Student: A histidine sits on a strand at this site, which also takes in three phenylalanines and a glycine-rich loop. What suits such a surface? The target is a flavin reductase-like domain-containing protein from Alphaproteobacteria.

Its sequence is: MVPDQMFKQALSRLAAGVSIVSTAHNGERRGVTATAVCSVSAAPPTILVCVNTATGTCQMIKEAGHFAVNLLAEHHQPVAEVFAGRGGLQGDERFGHGDWIRGEERGLPILSSALAALECRVDQAVEAGTHIVFFGIIESAYFDENPPLIFHGGRFHVLPMANAA

The starting minibinder, of 87 residues, is: SKEDVDEIIEMAEEILRQVEENGSADEEAVRELVSAIYDEFGAPGMHIFDPLENELYKAVQEFFEAGSADGKAAAMRKVIEALKKLR

Predicted starting complex, target first:
Amino acid sequence: MVPDQMFKQALSRLAAGVSIVSTAHNGERRGVTATAVCSVSAAPPTILVCVNTATGTCQMIKEAGHFAVNLLAEHHQPVAEVFAGRGGLQGDERFGHGDWIRGEERGLPILSSALAALECRVDQAVEAGTHIVFFGIIESAYFDENPPLIFHGGRFHVLPMANAA
Amino acid sequence: SKEDVDEIIEMAEEILRQVEENGSADEEAVRELVSAIYDEFGAPGMHIFDPLENELYKAVQEFFEAGSADGKAAAMRKVIEALKKLR
């Protein structure tokens, strides 16, 4: 197996969109910033997320059987940092940052003005070392027109925009 | 760096002392500790899959979920032990 340092160096080169995976259960909300998100199938419409087992979000998804994927826009970088743990906020406190609404399908926390927000029911959960891979059937989707937030090399980035002449 | 991890360990030891002496810790000090851990080791779920770092993150979660001073102290001891392994 590759050494830890080489693994971290290699994976830091994997450019990714930034998401917040959110859930709700028994009147409480949890959410965590994540980059391990992948479309799986169009039929049924399926997405996967990899969530660290050390997070309260992972445990709540297992109990609730549902989660939302909020694809972040560039202006959401401060929210992404809070949900990654910046400032030490935990649990429901994180939701004081960002404009969160209740999704129509499951009442899941949905981030307003995200590129897309997807309400999912868990179809399968697979333990994979330090993470669970949650396969979610997409039940509803919300869209907005915003530039994406990107993560690469341990830093947040935005896509360059062509300037109007 | 080992020096940065040593500073984080000192922060965690101070929080442990507060919990053992007072039954609770200063909330701002706890937020500073957690922020320092995430600055040094990265947030869970971004792209870091290190078993020792995962042990640290689990211990931090246990601290917040503990319902008693004894439980919080036990969790903070696990945080300190995990930090020493990562040093």
């Amino acid at each position: 197996m590759v050494p830890d340092q080489m693994f971290k160096q290699a994976l830091s080169r994997l450019a990714a969109g930034v998401s917040i995976v959110s859930t709700a259960h028994n009147g409480e909300r949890r959410g965590v910033t994540a980059t391990a998100v992948c479309s799986v199938s169009a039929a049924p419409p399926t997405i996967l997320v990899c969530v660290n087992t050390a997070t309260g979000t992972c445990q709540m998804i297992k109990e609730a059987g549902h989660f939302a994927v909020n694809l972040l826009a560039e202006h959401h970088q401060p929210v992404a940092e809070v949900f990654a743990g910046r400032g030490g906020l935990q649990g429901d406190e994180r939701f004081g940052h960002g404009d969160w609404i209740r999704g129509e399908e499951r009442g899941l926390p949905i981030l307003s003005s995200a590129l897309a927000a997807l309400e999912c029911r868990v179809d399968q959960a697979v333990e994979a070392g330090t993470h669970i891979v949650f396969f979610g059937i997409i039940e509803s989707a919300y869209f907005d027109e915003n530039p994406p937030l990107i993560f690469h090399g341990g830093r947040f980035h935005v896509l360059p925009m062509a300037n109007a002449a | 760096s080992k020096e940065d991890v040593d500073e984080i360990i000192e922060m965690a030891e101070e929080i442990l002392r507060q919990v053992e002496e007072n039954g609770s810790a200063d909330e701002e000090a706890v937020r500073e500790l957690v922020s320092a851990i995430y600055d040094e080791f990265g947030a869970p779920g971004m792209h870091i899959f290190d078993p020792l770092e995962n042990e640290l993150y689990k211990a931090v979660q246990e601290f917040f979920e503990a319902g008693s001073a004894d439980g919080k102290a036990a969790a903070m001891r696990k945080v300190i032990e995990a930090l020493k392994k990562l040093r």

Tutor: All structures and binding changes here come from computation, not measurement. Each mutant is built on and compared with the best design so far, the reference.

Student: Binder loop residue Gly45 only grazes target Thr33, Ala34 and Thr35. Is Gly45Asp an improvement?

Tutor: Yes, a predicted improvement, and it becomes the reference. Asp45 rests against target Val32, Ala34, Val51 and Asn52, and hydrogen-bonds to His131 and the backbones of Thr35 and Asn52. Its short carboxylate side chain probably anchors the loop.

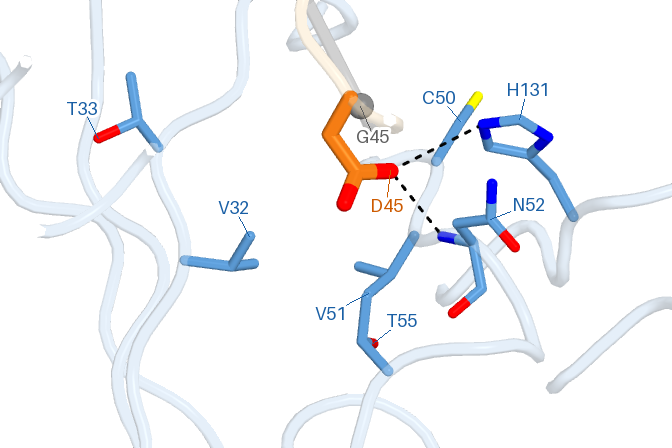
Gly45Asp near target Val32, Asn52 and His131, with the old residue gray, the new orange and the target's blue. Dashes in these pictures mark polar contacts in a single prediction; only those that persist from model to model count as bonds in the text.

Student: Asn54, in the binder's third helix, touches target Thr130. Does Asn54Lys improve recognition?

Tutor: No, predicted recognition worsens sharply. No reliable bound arrangement emerges, so I can only suspect that lysine is too long or its charge poorly accommodated.

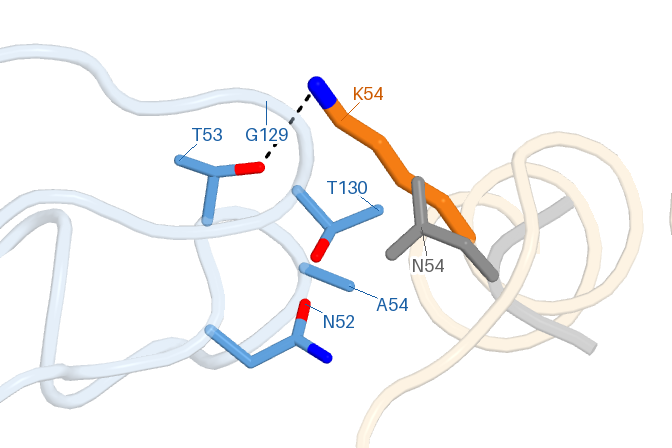
Asn54Lys near target Asn52, Ala54 and Thr130.

Student: Binder Arg31 forms a salt bridge with target Glu93, and Asp45 has its hydrogen bonds. Tighter or looser after Arg31Asn with Asp45Glu?

Tutor: Far looser in the prediction, with no trustworthy placement. Losing the bridge could matter, as could lengthening the anchor, but this mutant cannot separate them.

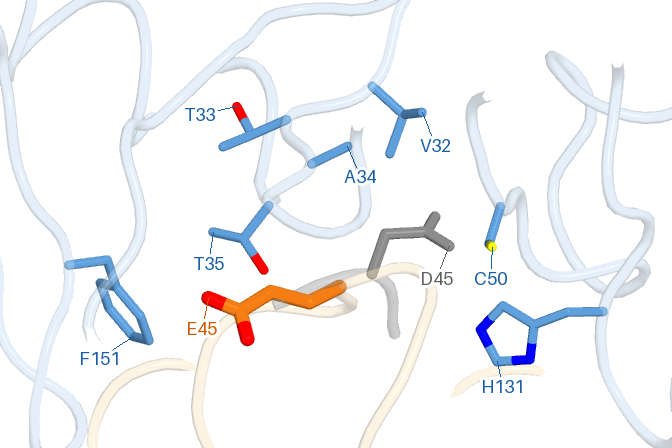
Asp45Glu near target Ala34, Thr35 and His131.

Student: Binder loop residue Ala43 lies against target Ala84. Should Ala43Leu be avoided?

Tutor: Yes, computed binding drops steeply and the binder's position becomes uncertain. There may be room for little more than a methyl group.

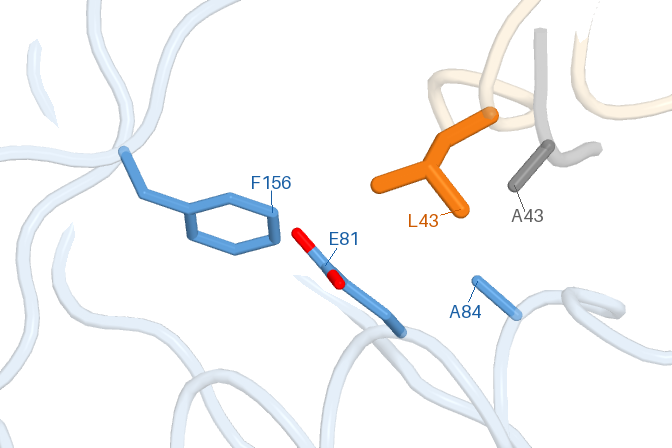
Ala43Leu near target Glu81, Ala84 and Phe156.

Student: Back to binder Asp45, bonded to target Thr35, Asn52 and His131. True or false: Asp45Lys changes binding very little.

Tutor: False; predicted binding deteriorates greatly, without a convincing complex. A long, positive side chain presumably cannot replace a compact hydrogen-bond acceptor.

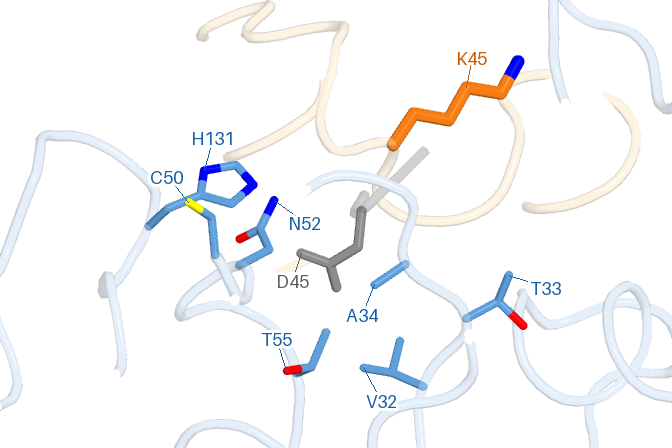
Asp45Lys near target Ala34, Asn52 and His131.

Student: Binder Met46 touches target Thr33, Thr35, Phe151 and Phe156. Binder Asp50 pairs with target Lys8 but sits near the like-charged Asp4. Does binding go down after Met46Val with Asp50Ser?

Tutor: No, it is predicted to go up, and both enter the reference. Val46 keeps target Thr33 and Phe151, while Ser50 hardly reaches Asp4 or Lys8. Relief of charge repulsion may outweigh the lost contacts, though neither substitution can be credited alone.

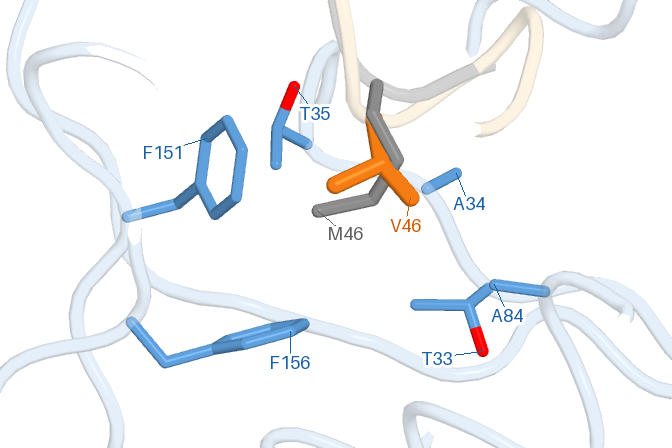
Met46Val near target Thr33, Phe151 and Phe156.

Student: With binder Val46 touching target Thr33 and Phe151, does Val46Leu represent an improvement?

Tutor: Yes, modelled binding improves, and leucine is carried forward. It keeps both contacts and reaches target Phe156, so the longer hydrophobic side chain probably covers this aromatic patch better.

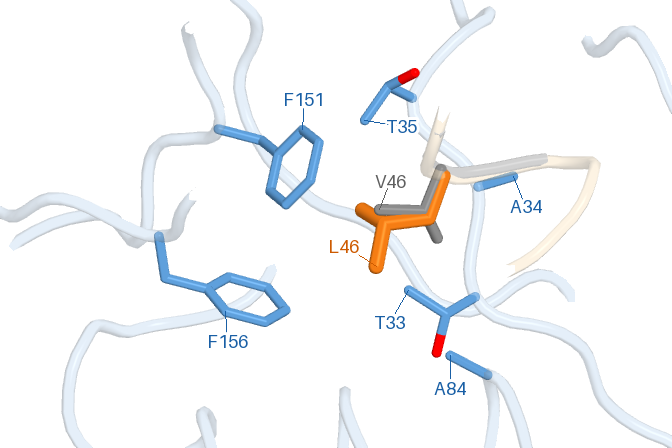
Val46Leu beside target Thr33, Phe151 and Phe156.

Student: Binder Val34 meets target Gly88, and binder Gln61 meets target Ala54. Does Val34Thr with Gln61Lys confer better recognition?

Tutor: No, predicted recognition is much worse, and no dependable complex forms. A hydroxyl at a nonpolar contact, the added positive charge, or both could be responsible.

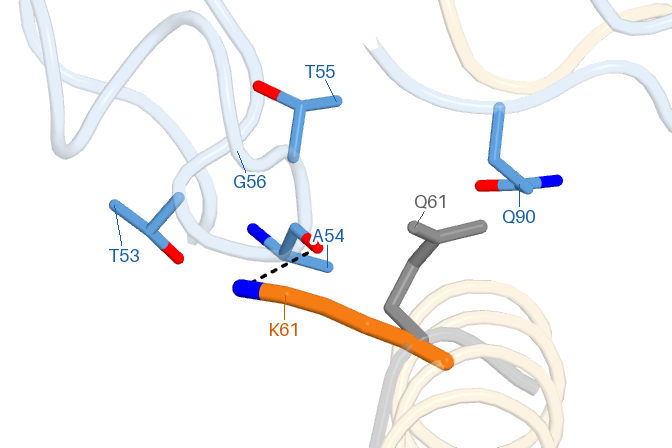
Gln61Lys near target Ala54, Thr55 and Gln90.

Student: Binder Ala43 touches target Ala84, while binder Glu53 makes a salt bridge to target Lys8. Tighter or looser after Ala43Val with Glu53Ser?

Tutor: Much looser, by prediction, with the placement unresolved. Crowding at 43 would agree with the leucine mutant there, but removing the salt bridge may also contribute.

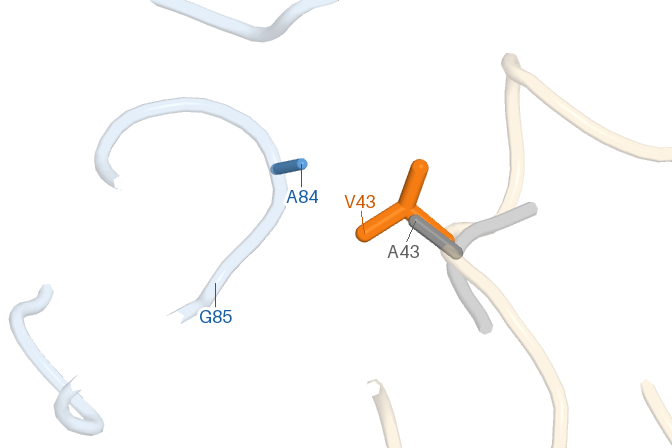
Ala43Val near target Ala84 and Gly85.

Student: Binder Asp45 still bonds to target Thr35, Asn52 and His131. Should the reversal, Asp45Gly, be avoided?

Tutor: Yes, predicted binding drops. Glycine keeps the backbone bond to target Thr35 but loses Asn52 and His131, which suggests that the aspartate side chain itself matters.

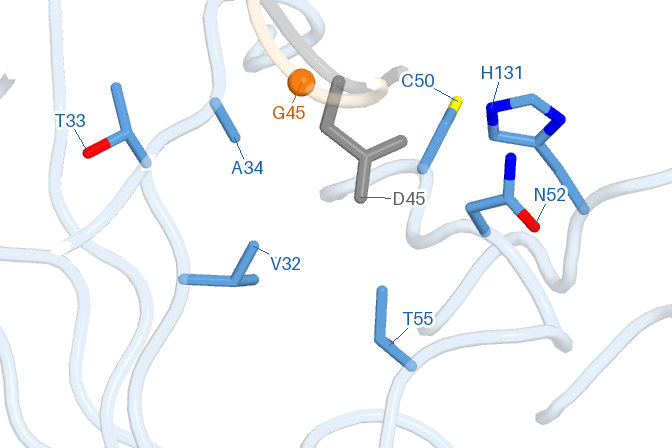
Asp45Gly near target Ala34, Asn52 and His131.

Student: Binder Leu46 nestles against target Thr33, Phe151 and Phe156. True or false: Leu46Pro makes little difference.

Tutor: False; computed binding deteriorates badly. Pro46 touches target Asn52 instead, binder Pro44 moves onto the two phenylalanines, and binder Ala43 leaves target Ala84. Proline's constrained backbone probably forces the loop to sit differently.

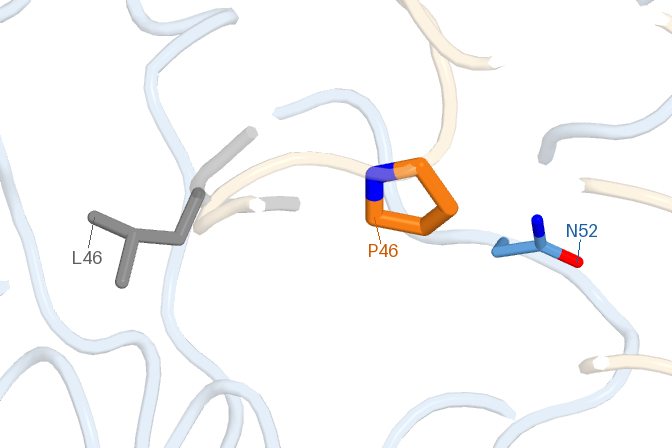
Leu46Pro near target Asn52, with the old binder superimposed on the new pose.

Student: Val5, in the binder's first helix, has no consistent target contact. Does binding fall after Val5Ile?

Tutor: No, it is predicted to stay about level, so the reference keeps valine. Isoleucine makes no lasting contact either, as one might expect of a conservative substitution away from the interface.

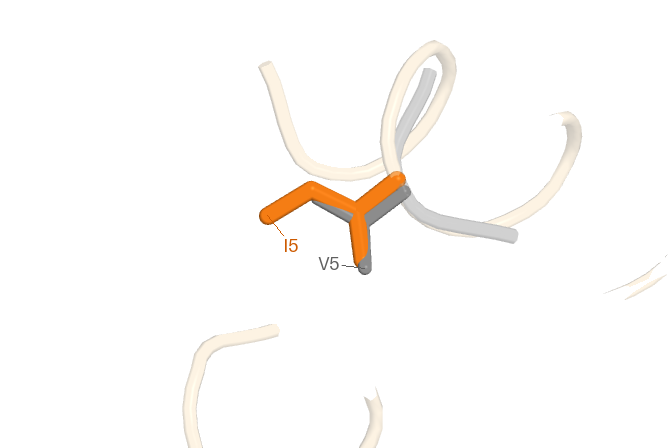
Val5Ile, with no target residue near enough to draw.

Student: Binder Ser35, in the second helix, touches target Gly87 and hydrogen-bonds to its backbone. Is Ser35Gln an improvement?

Tutor: No, a predicted regression. The hydrogen bond survives, but the close fit against Gly87 goes, and binder Arg31 leaves target Gly88 and Leu89. The longer side chain may hold the helix off this loop.

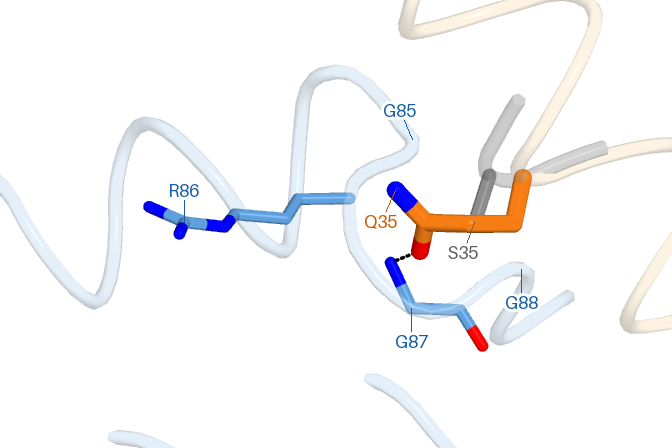
Ser35Gln near target Arg86, Gly87 and Gly88.

Student: Binder Gln61, in the third helix, touches target Ala54. Does Gln61Phe improve recognition?

Tutor: Yes, predicted recognition improves, giving a new reference. Phe61 spreads across target Ala54, Thr55, Gly56 and Gln59. A broad ring probably suits a surface where small residues leave the backbone accessible.

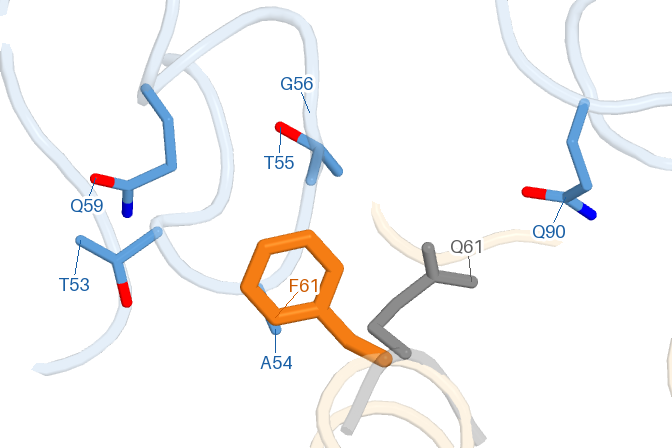
Gln61Phe near target Ala54, Thr55, Gly56 and Gln59.

Student: Binder loop residue Ile48 leans on target Phe7, Lys8 and Leu11. Tighter or looser after Ile48Thr?

Tutor: Neither, really, in the prediction, so isoleucine stays. Threonine meets the same residues, perhaps because it is similarly branched near the backbone.

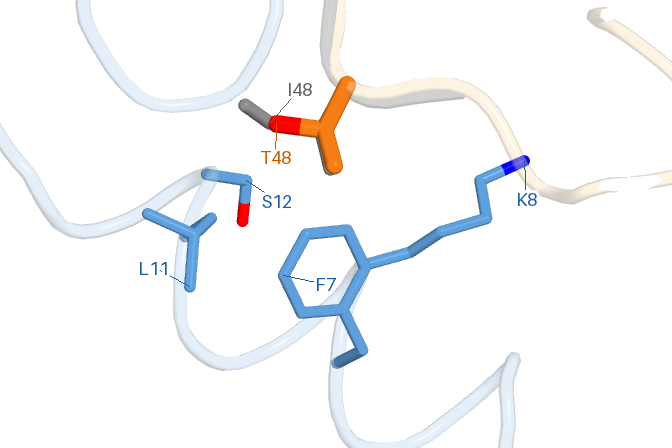
Ile48Thr near target Phe7, Lys8 and Leu11.

Student: Binder Asp39, in the second helix, forms a salt bridge with target Arg86. Should Asp39Thr be avoided?

Tutor: Not necessarily; it is predicted to be neutral, and the reference is unchanged. Thr39 has no stable target contact. The bridge comes and goes among other mutants, so it probably contributes little.

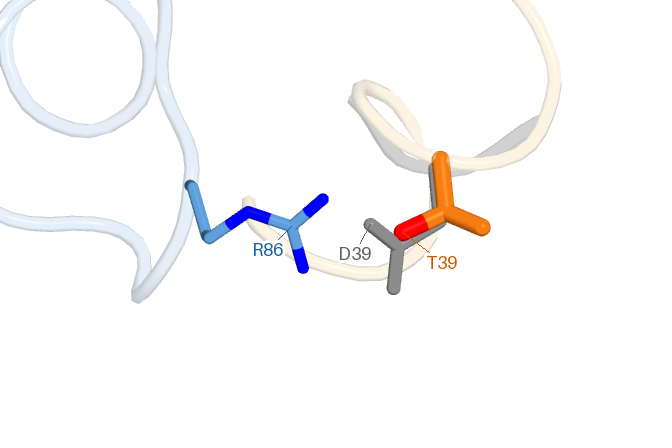
Asp39Thr near target Arg86.

Student: Binder Phe61 covers target Ala54, Thr55, Gly56 and Gln59. True or false: Phe61Ser changes binding very little.

Tutor: False; modelled binding deteriorates. Serine touches only target Ala54, bonding to its backbone, and binder Lys58 loses its contact there. That bond apparently cannot replace the ring's coverage.

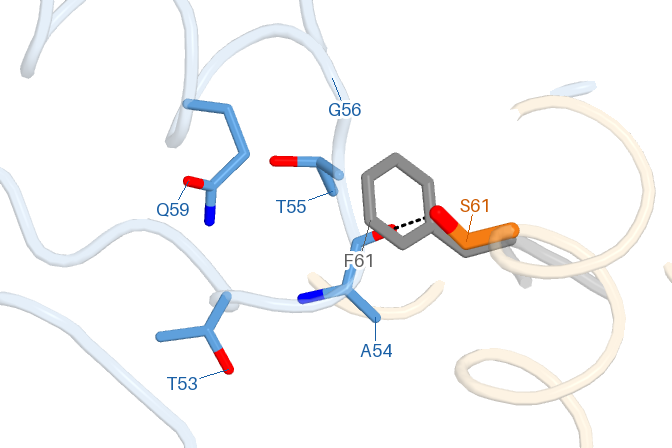
Phe61Ser near target Ala54, Thr55, Gly56 and Gln59.

Student: Which design is best overall?

Tutor: The one carrying Gly45Asp, Met46Leu, Asp50Ser and Gln61Phe. It is predicted to bind far better than the start, with a confidently modelled interface.

Its sequence is: SKEDVDEIIEMAEEILRQVEENGSADEEAVRELVSAIYDEFGAPDLHIFSPLENELYKAVFEFFEAGSADGKAAAMRKVIEALKKLR

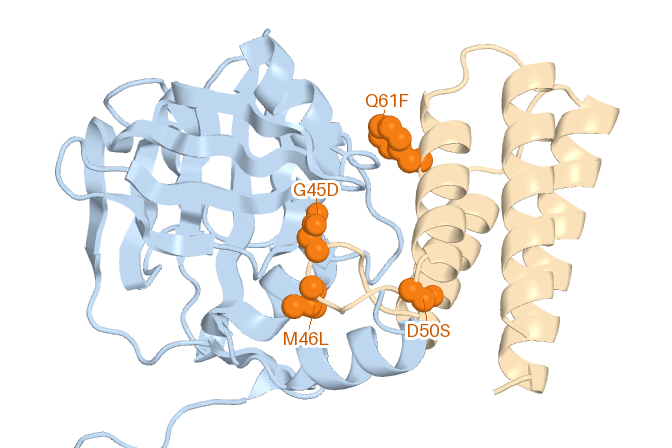
The whole final complex, with the target pale blue, the binder pale orange and side chains that differ from the start as orange spheres.

Student: So what does this target want from a binder?

Tutor: The predictions favor a binder loop with aspartate at 45, bonding to target His131 and the Asn52 backbone, and a hydrophobic residue at 46, leucine over valine, reaching target Phe151 and Phe156. On the binder's helices, they favor phenylalanine at 61 across target Ala54 to Gln59, a small serine at 35 against target Gly87, and asparagine over lysine at 54. Serine at binder position 50 may help by removing an acid near target Asp4, though it only arrives alongside another substitution.

They disfavor bulk at binder position 43, lysine or glycine at 45, and proline at 46. Binder Arg31, Val34 and Glu53 seem prudent to keep, but that evidence comes only from double mutants. Positions 5, 39 and 48 tolerate the substitutions tried.